The binder, an antibody Fv, covers a helical stretch and neighbouring loops of high-potential iron-sulfur protein from Pseudomonadota. All structures and outcomes described here are model predictions, not experimental results.

Target: MPRRRQFLQAIPVVIATGFAMTASVTSTSAQAAVLDEQDPQAVKLGYKADTTKVDAQKFPKHKPSQTCANCQLYQGDSTSATGGCVLFGSKEVAAKGWCTAWEQG

Starting design: VH: QVQLVQSGAEVKKPGASVKVSCKAFGYDFLGFFMHWVRQAPGQGLEWVGWIFPKYDITNYAQKFQGRVTMTRDTSISTAYMELSRLRSDDTAVYYCARDEDKGLRLAIWGQGTMVTVSS VL: DIQMTQSPSSVSASVGDRVTIACRASESIKKYLNWYQQRPGKAPQLLIYAANKLYSGVPSRFSGSGSGTDFTLTINSLQPEDFATYYCQQGGFSPPTFGGGTKLEIK

A model of the two together, with the target as the first chain:
Amino acid sequence: MPRRRQFLQAIPVVIATGFAMTASVTSTSAQAAVLDEQDPQAVKLGYKADTTKVDAQKFPKHKPSQTCANCQLYQGDSTSATGGCVLFGSKEVAAKGWCTAWEQG
Amino acid sequence: QVQLVQSGAEVKKPGASVKVSCKAFGYDFLGFFMHWVRQAPGQGLEWVGWIFPKYDITNYAQKFQGRVTMTRDTSISTAYMELSRLRSDDTAVYYCARDEDKGLRLAIWGQGTMVTVSS
Amino acid sequence: DIQMTQSPSSVSASVGDRVTIACRASESIKKYLNWYQQRPGKAPQLLIYAANKLYSGVPSRFSGSGSGTDFTLTINSLQPEDFATYYCQQGGFSPPTFGGGTKLEIK
């Protein structure tokens, strides 16, 4: 029987079990501080680290489906718990968070 | 018709403050980041910071943190940059520039404001 | 911060020449690289954005190329008005940073 599996050993993507490298790369986020909800600019924008905690009376545009992770201004990837945001400079925002500047990404 | 018009030249002594204005015409002032970039005589361009007028949110270069304040008056579509505790090496032309794409590119520039700090 | 290195710092050329200017980023900025022209006594003007896209009203003799860390501005057939200083700038990552400039002088 021909060894087609050995020719398919050129399937290098099998070695990249896709996800193994994320643990070593995540150490780079240790440089960035996580945005505090009490930060003056965070308060101004109604930032919450958890979109479900947003006061919808104060921010009527809010919908629970809106998160930093699906916001146009978000700079993180979908696999990280936090990521950068254009509005907050060197601080990272929670991927599940929200602020009133949210725009569909 | 889109343009940015800055206030006139300033001469200051060390230790003083300066406030430069940048009035916007012909576009939605609230919807775009406004950057401040300076250029010392014979030198390159140096980013000072930005303001996002809609939310009054700012970001400053670390070098200027604690000495620069960026503000705006939305009723007259005007951005301001104030630099305090001036030193002779703050002598530069200060430009405002509109961001075309959320922190990516600066297509519209003011004419510049010369600030001279001399003892 | 992402450091932007331009080379050469100056170049002498004649009208009609083809000139290339290099810009290198200290880490990948993908295609988020802009080029500006600054004539003496004037504000900078955007020429190229997204590495290779001509800004409105910019003559087609200007072109940009590159991605990642290495970028080039090319001027094909220099005109008298092209003698100026050229800056690259990355805008993809905060803070925005500029190259040191390349002064293009008439020979």

Residues marked HC or LC belong to the binder's heavy or light chain, and all others to the target. Numbering is sequential along each chain, not by an antibody scheme.

Initially, HC Phe33 and HC Trp50 lie against the hydrophobic pair Val86 and Leu87, with HC Phe52 also on Leu87. HC Tyr55 rests on Leu45 and Ala101, HC Ile57 on Gln41 and Leu45, and HC Lys102 on Leu73. HC Asp56 makes a salt bridge and a backbone hydrogen bond with Lys44, while the HC Thr58 backbone bonds to Gln41.

Trial 1 swaps HC tyrosine 55 to methionine, and the model output is impaired binding. The ring had covered Leu45 and Ala101, whereas the variant cannot be placed reliably on the target. A flexible side chain may fill this patch less well than a flat ring.

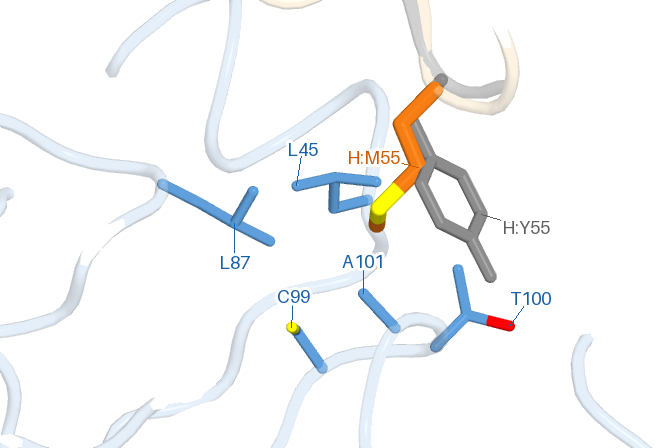
HC tyrosine 55 to methionine, overlaid on the earlier pose, with the old side chain gray, the new one orange, and target Leu45, Leu87, Cys99, Thr100 and Ala101 blue. These views use one predicted model apiece and draw its polar contacts as dashes; the text goes by what most predictions agree on, which may be fewer bonds.

Trial 2 combines HC tyrosine 55 to phenylalanine, HC lysine 102 to glycine, HC leucine 104 to histidine and LC glycine 92 to phenylalanine, which would seem to leave predicted affinity lower. Previously, HC Tyr55 met Leu45 and Ala101, HC Lys102 met Leu73, LC Gly92 grazed Gln75, and HC Leu104 had no consistent partner. No dependable pose emerges, so the contacts cannot identify the costly swap.

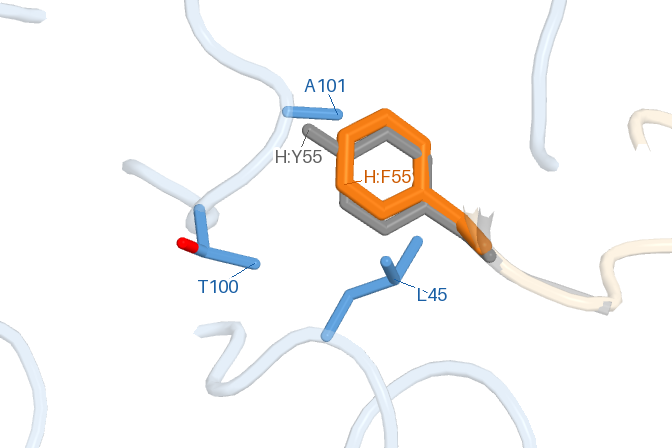
HC tyrosine 55 to phenylalanine, overlaid on the earlier pose beside Leu45, Thr100 and Ala101.

In trial 3, the LC phenylalanine 93 to glycine form is predicted to grip the target more tightly, and it becomes the working design. Neither residue holds a lasting contact, so direct interactions do not explain the gain. The binder shifts, perhaps because removing the ring lets the loop settle differently.

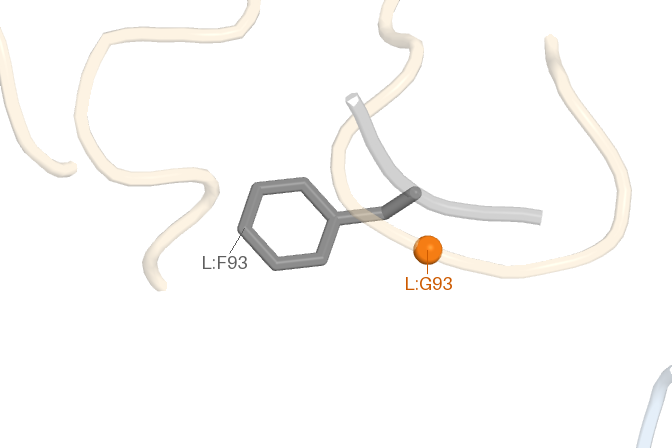
LC phenylalanine 93 to glycine, with no target residue near enough to draw.

Trial 4 makes HC phenylalanine 52 to tyrosine, LC glycine 92 to phenylalanine and LC proline 95 to isoleucine, a variant expected to bind more avidly than the working design. HC Tyr52 stays on Leu87, LC Phe92 gains contact with Gln75, and LC position 95 remains unengaged. As the pose moves, HC Thr58 releases Gln41, HC Phe33 reaches Leu73, and HC Tyr55 hydrogen-bonds to Lys44 and the Thr100 backbone. A ring against glutamine's flat amide is plausibly helpful, although no swap is isolated. All three are carried forward.

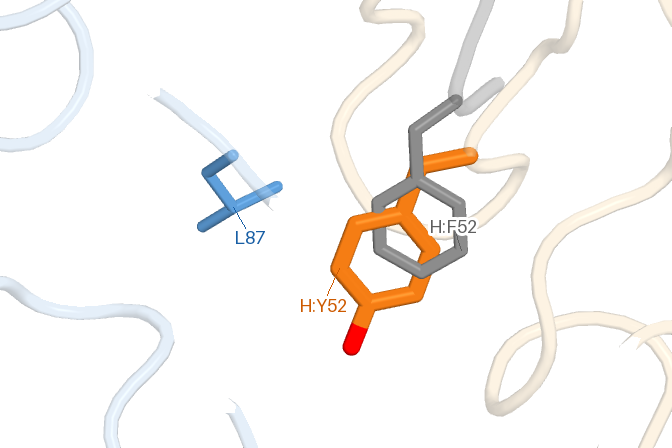
HC phenylalanine 52 to tyrosine beside Leu87.

Introduced into the working design in trial 5, LC glycine 93 to arginine produces a computed gain in binding and is kept. Arginine retains the backbone hydrogen bond that glycine had by now formed with Gln75 and adds a salt bridge to Glu92, so charge pairing probably contributes. Elsewhere, HC Lys102 pairs with Glu103 and HC Phe33 leaves Leu73.

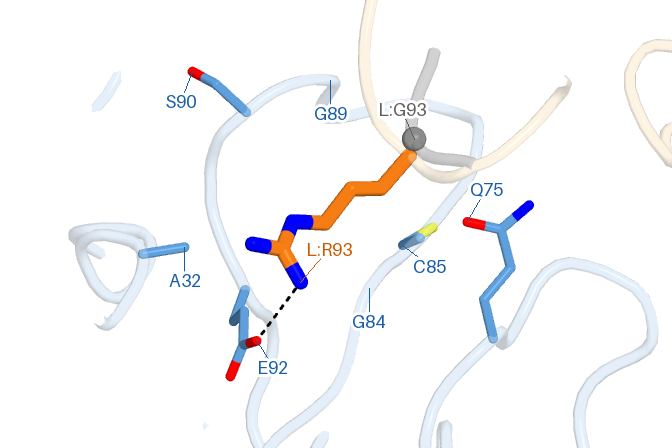
LC glycine 93 to arginine among target residues including Gln75, Gly89, Ser90 and Glu92.

For trial 6, with HC phenylalanine 33 to tyrosine, HC tyrosine 55 to phenylalanine, HC aspartate 56 to glutamate and HC lysine 102 to phenylalanine, the model reports greatly impaired binding. Both ring-for-ring swaps preserve their packing, but HC Phe55 lacks the hydroxyl that bonded to Thr100, and HC Glu56 loses the backbone bond to Lys44. HC Phe102 lies on Gln72 and Leu73 without the Glu103 salt bridge. These polar losses may add up.

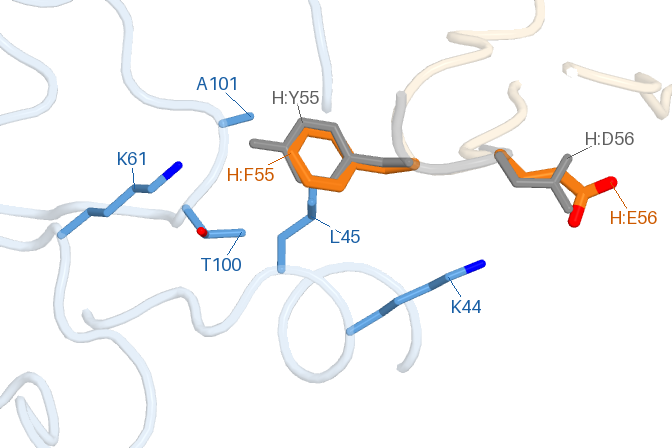
HC tyrosine 55 to phenylalanine and HC aspartate 56 to glutamate, with Lys44, Leu45, Lys61, Thr100 and Ala101.

In trial 7, HC tyrosine 55 to serine, LC tyrosine 32 to lysine and LC serine 94 to tyrosine appear to leave predicted affinity far lower. The swaps remove rings from the Leu45 patch and from Gln75, and add bulk where LC Ser94 skimmed Gly89. Lost packing or crowding could be responsible, but the modelled placement is too uncertain to tell.

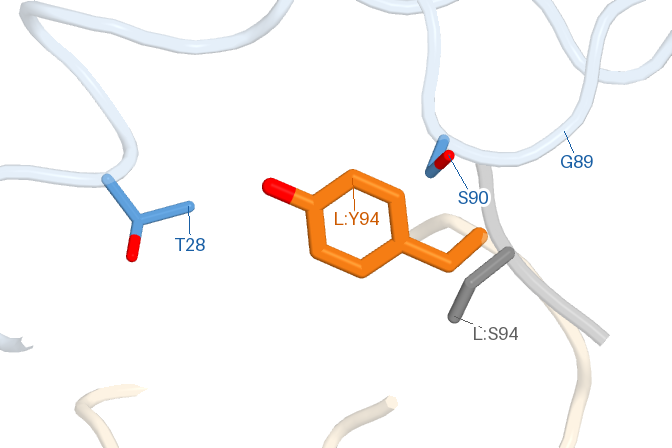
LC serine 94 to tyrosine near Thr28, Gly89 and Ser90.

Trial 8 brings HC tryptophan 50 to isoleucine, HC tyrosine 52 to phenylalanine, HC aspartate 56 to leucine and HC lysine 102 to methionine, a form modelled to grip much less tightly. HC positions 50 and 52 abandon Leu87 for Val86 and Glu103, respectively. HC Leu56 loses Lys44, and HC Met102 trades Leu73 and Glu103 for a backbone bond to Gln75. HC Phe33 also slides off Val86 and Leu87, suggesting that the aromatic cluster over this hydrophobic pair has come apart.

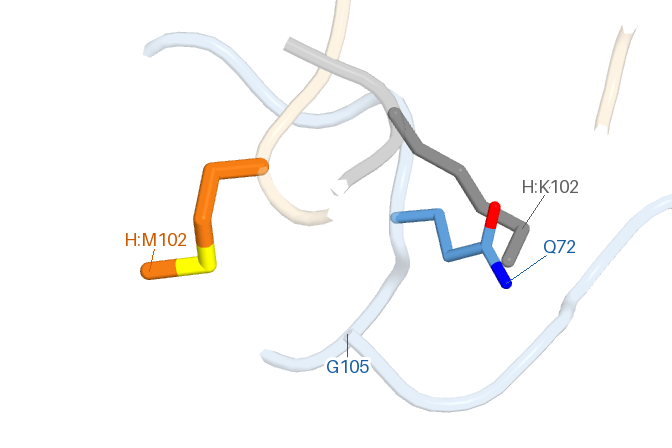
HC lysine 102 to methionine near Gln72 and Gly105, with the old binder overlaid on the new pose.

The trial 9 variant, with HC leucine 104 to phenylalanine, LC isoleucine 29 to valine, LC glycine 91 to alanine and LC proline 96 to serine, is expected to bind about as well as the working design. HC position 104 still meets Val86, the backbone at LC position 91 still bonds to Gln75, and the other two stay unengaged. New contacts from HC Lys102 to Gln72 and LC Arg93 to Ser90 bring no evident net benefit, and the swaps are not kept.

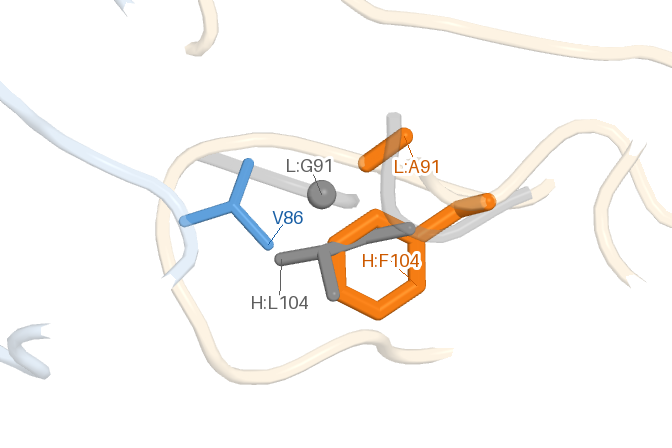
LC glycine 91 to alanine and HC leucine 104 to phenylalanine, with Val86.

Introduced together in trial 10, HC lysine 102 to valine, LC lysine 30 to histidine and LC tyrosine 32 to threonine produce a large predicted loss in binding. HC Val102 merely brushes Gln72, giving up Leu73 and the Glu103 salt bridge. LC His30 loses the lysine's salt bridge with Asp77, and LC Thr32 no longer meets Gln75. Shorter, less positive side chains seem poorly matched to these acidic loops.

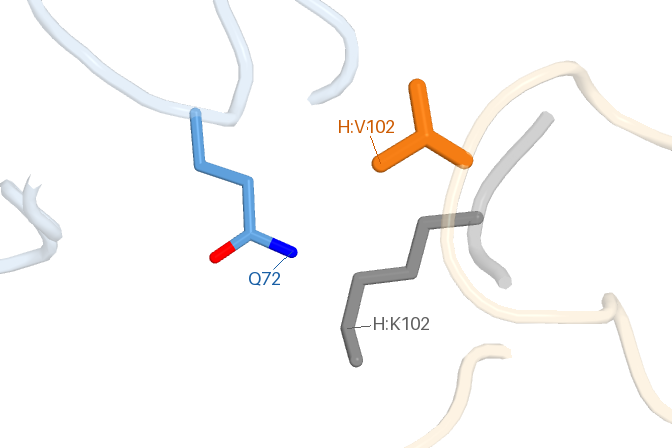
HC lysine 102 to valine near Gln72, with the old binder overlaid on the new pose.

Trial 11 tests HC aspartate 56 to threonine, HC aspartate 101 to asparagine, LC tyrosine 32 to asparagine and LC phenylalanine 92 to leucine, and the model returns severely impaired binding. HC Thr56 releases Lys44, while HC Asn101 exchanges a backbone bond to Gln72 for contact with Leu73. Glu103 switches partners from HC Lys102 to HC Lys54. Both light-chain positions lose Gln75, consistent with a preference for rings there.

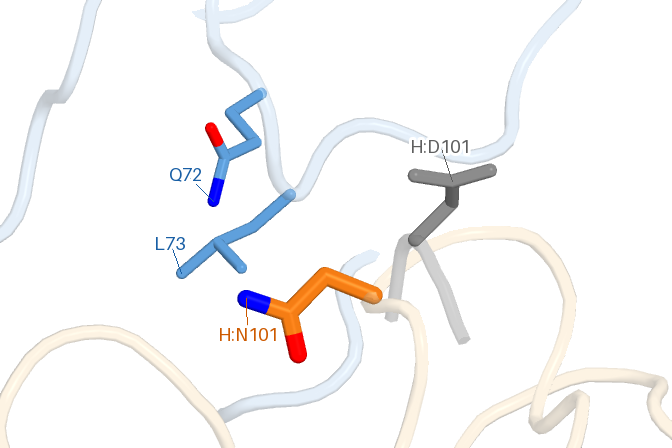
HC aspartate 101 to asparagine near Gln72 and Leu73, with the old binder overlaid on the new pose.

With HC tyrosine 52 to glycine, LC phenylalanine 92 to tyrosine and LC serine 94 to aspartate, trial 12 would seem to leave computed affinity much lower. The original residues met Leu87, Gln75 and, faintly, Gly89, but the variant finds no trustworthy pose. Uncovering Leu87 or putting a charge beside the Gly89 backbone could be costly, though neither can be confirmed.

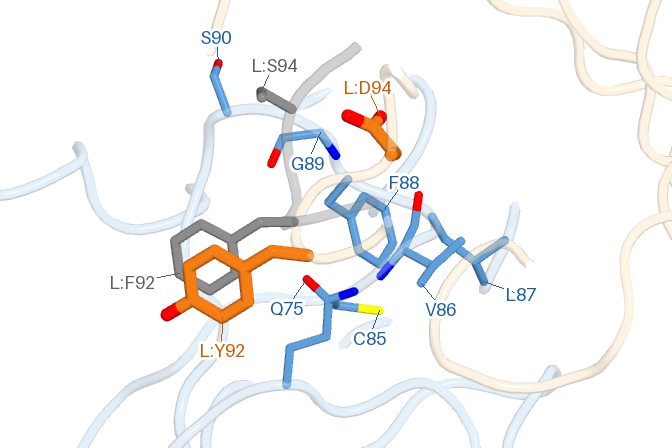
LC serine 94 to aspartate and LC phenylalanine 92 to tyrosine, overlaid on the earlier pose near Gln75 and Cys85 through Ser90.

In trial 13, the form carrying HC isoleucine 57 to valine, HC leucine 104 to tyrosine and LC phenylalanine 92 to asparagine is predicted to hold the target far less tightly. HC Val57 keeps Gln41 and exchanges Lys44 for Leu45. HC Tyr104 and LC Asn92 make only glancing contacts where their predecessors sat against Val86 and Gln75. This looser fit may underlie a shift that also breaks bonds to Lys44, Gln72 and Asp77.

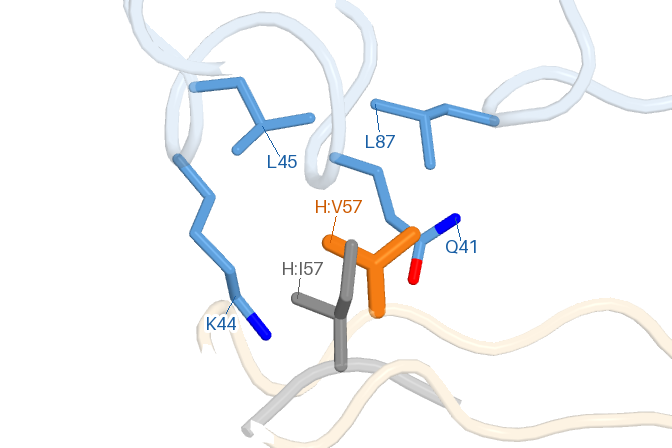
HC isoleucine 57 to valine with Gln41, Lys44, Leu45 and Leu87.

The LC arginine 93 to serine variant of trial 14 is expected to bind less avidly than the working design. The Glu92 salt bridge and the backbone bond to Gln75 both vanish, and the binder moves, losing contacts with Lys44, Gln72 and Val86. Because this swap stands alone, it supports the inference that the long, positive side chain helps anchor the pose.

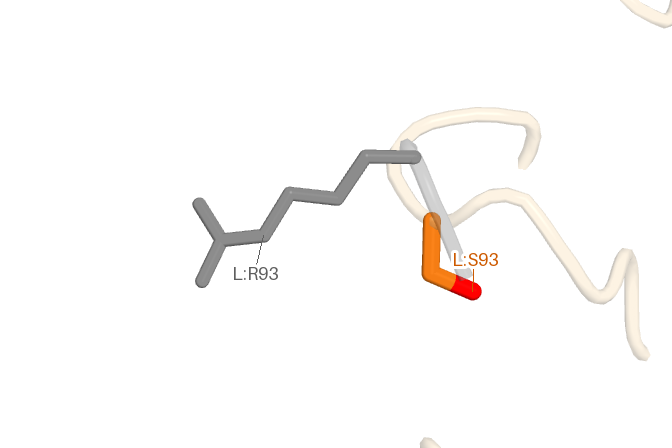
LC arginine 93 to serine, with the old binder overlaid on the new pose and no target residue near enough to draw.

Introduced in trial 15, HC tyrosine 52 to methionine, LC lysine 30 to leucine, LC tyrosine 32 to threonine and LC arginine 93 to leucine produce a steep loss in modelled binding. HC Met52 still covers Leu87. The light chain, however, forfeits its salt bridges with Asp77 and Glu92 and part of its hold on Gln75, and the pose shifts. Leucine cannot pair with a carboxylate, which probably explains some of the decline.

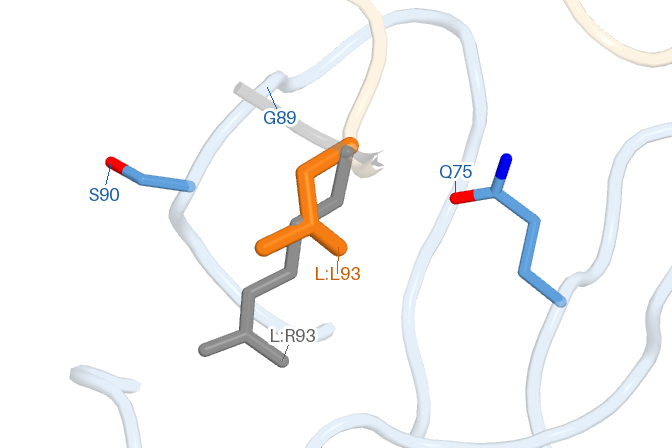
LC arginine 93 to leucine near Gln75, Gly89 and Ser90, with the old binder overlaid on the new pose.

For trial 16, with HC tyrosine 55 to phenylalanine, HC aspartate 101 to glycine, LC leucine 33 to phenylalanine and LC glycine 91 to alanine, the model output is improved binding, and all four are kept. HC Phe55 loses the hydrogen bond to Thr100 but retains its packing and its backbone bond to Lys44. HC Gly101 gives up the bond to Gln72, LC Ala91 keeps the one to Gln75, and LC position 33 remains unengaged. HC Phe33 regains Leu73, while HC Lys102 leaves Leu73 and Glu103. These contacts do not readily explain the gain, although they suggest that the lost bonds are dispensable in this setting.

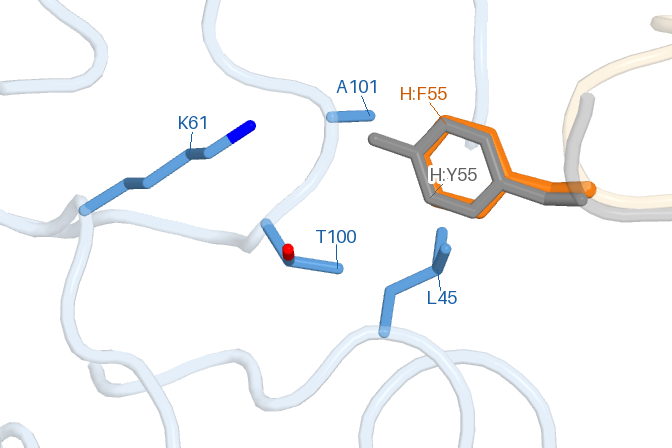
HC tyrosine 55 to phenylalanine with Leu45, Lys61, Thr100 and Ala101.

The trial 16 design, which accumulates the changes from trials 3, 4, 5 and 16, is the best overall. It is predicted to bind far better than the start, with a confidently modelled interface.

Final design: VH: QVQLVQSGAEVKKPGASVKVSCKAFGYDFLGFFMHWVRQAPGQGLEWVGWIYPKFDITNYAQKFQGRVTMTRDTSISTAYMELSRLRSDDTAVYYCARDEGKGLRLAIWGQGTMVTVSS VL: DIQMTQSPSSVSASVGDRVTIACRASESIKKYFNWYQQRPGKAPQLLIYAANKLYSGVPSRFSGSGSGTDFTLTINSLQPEDFATYYCQQAFRSIPTFGGGTKLEIK

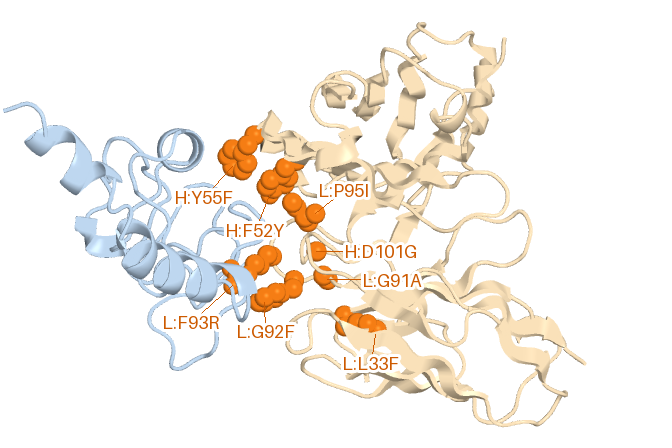
The whole final complex, with the target pale blue, the binder pale orange, and side chains that differ from the start as orange spheres.

The predictions favor a binder that covers the target's hydrophobic patches and meets its acidic residues with positive charge. HC position 55 suits an aromatic ring over Leu45, Thr100 and Ala101, with or without a hydroxyl. Hydrophobic side chains also serve at HC Phe33 over Leu73, Val86 and Leu87, at HC Ile57 along the helix, and at HC Leu104 on Val86. Gln75 is best enclosed by rings at LC positions 32 and 92 and backbone bonds from LC positions 91 and 93. LC Arg93 with Glu92 is the best-supported charge pair, joined by LC Lys30 with Asp77 and HC Lys54 with Glu103, while the small LC Ser94 bonds to the Gly89 backbone.

The predictions most directly disfavor methionine at HC position 55 and serine or phenylalanine at LC position 93. Less certainly, since the swaps came in groups, they argue against removing the rings around Gln75 or at HC positions 50 and 52, replacing HC Asp56, HC Lys102 or LC Lys30, and adding bulk or charge at LC position 94.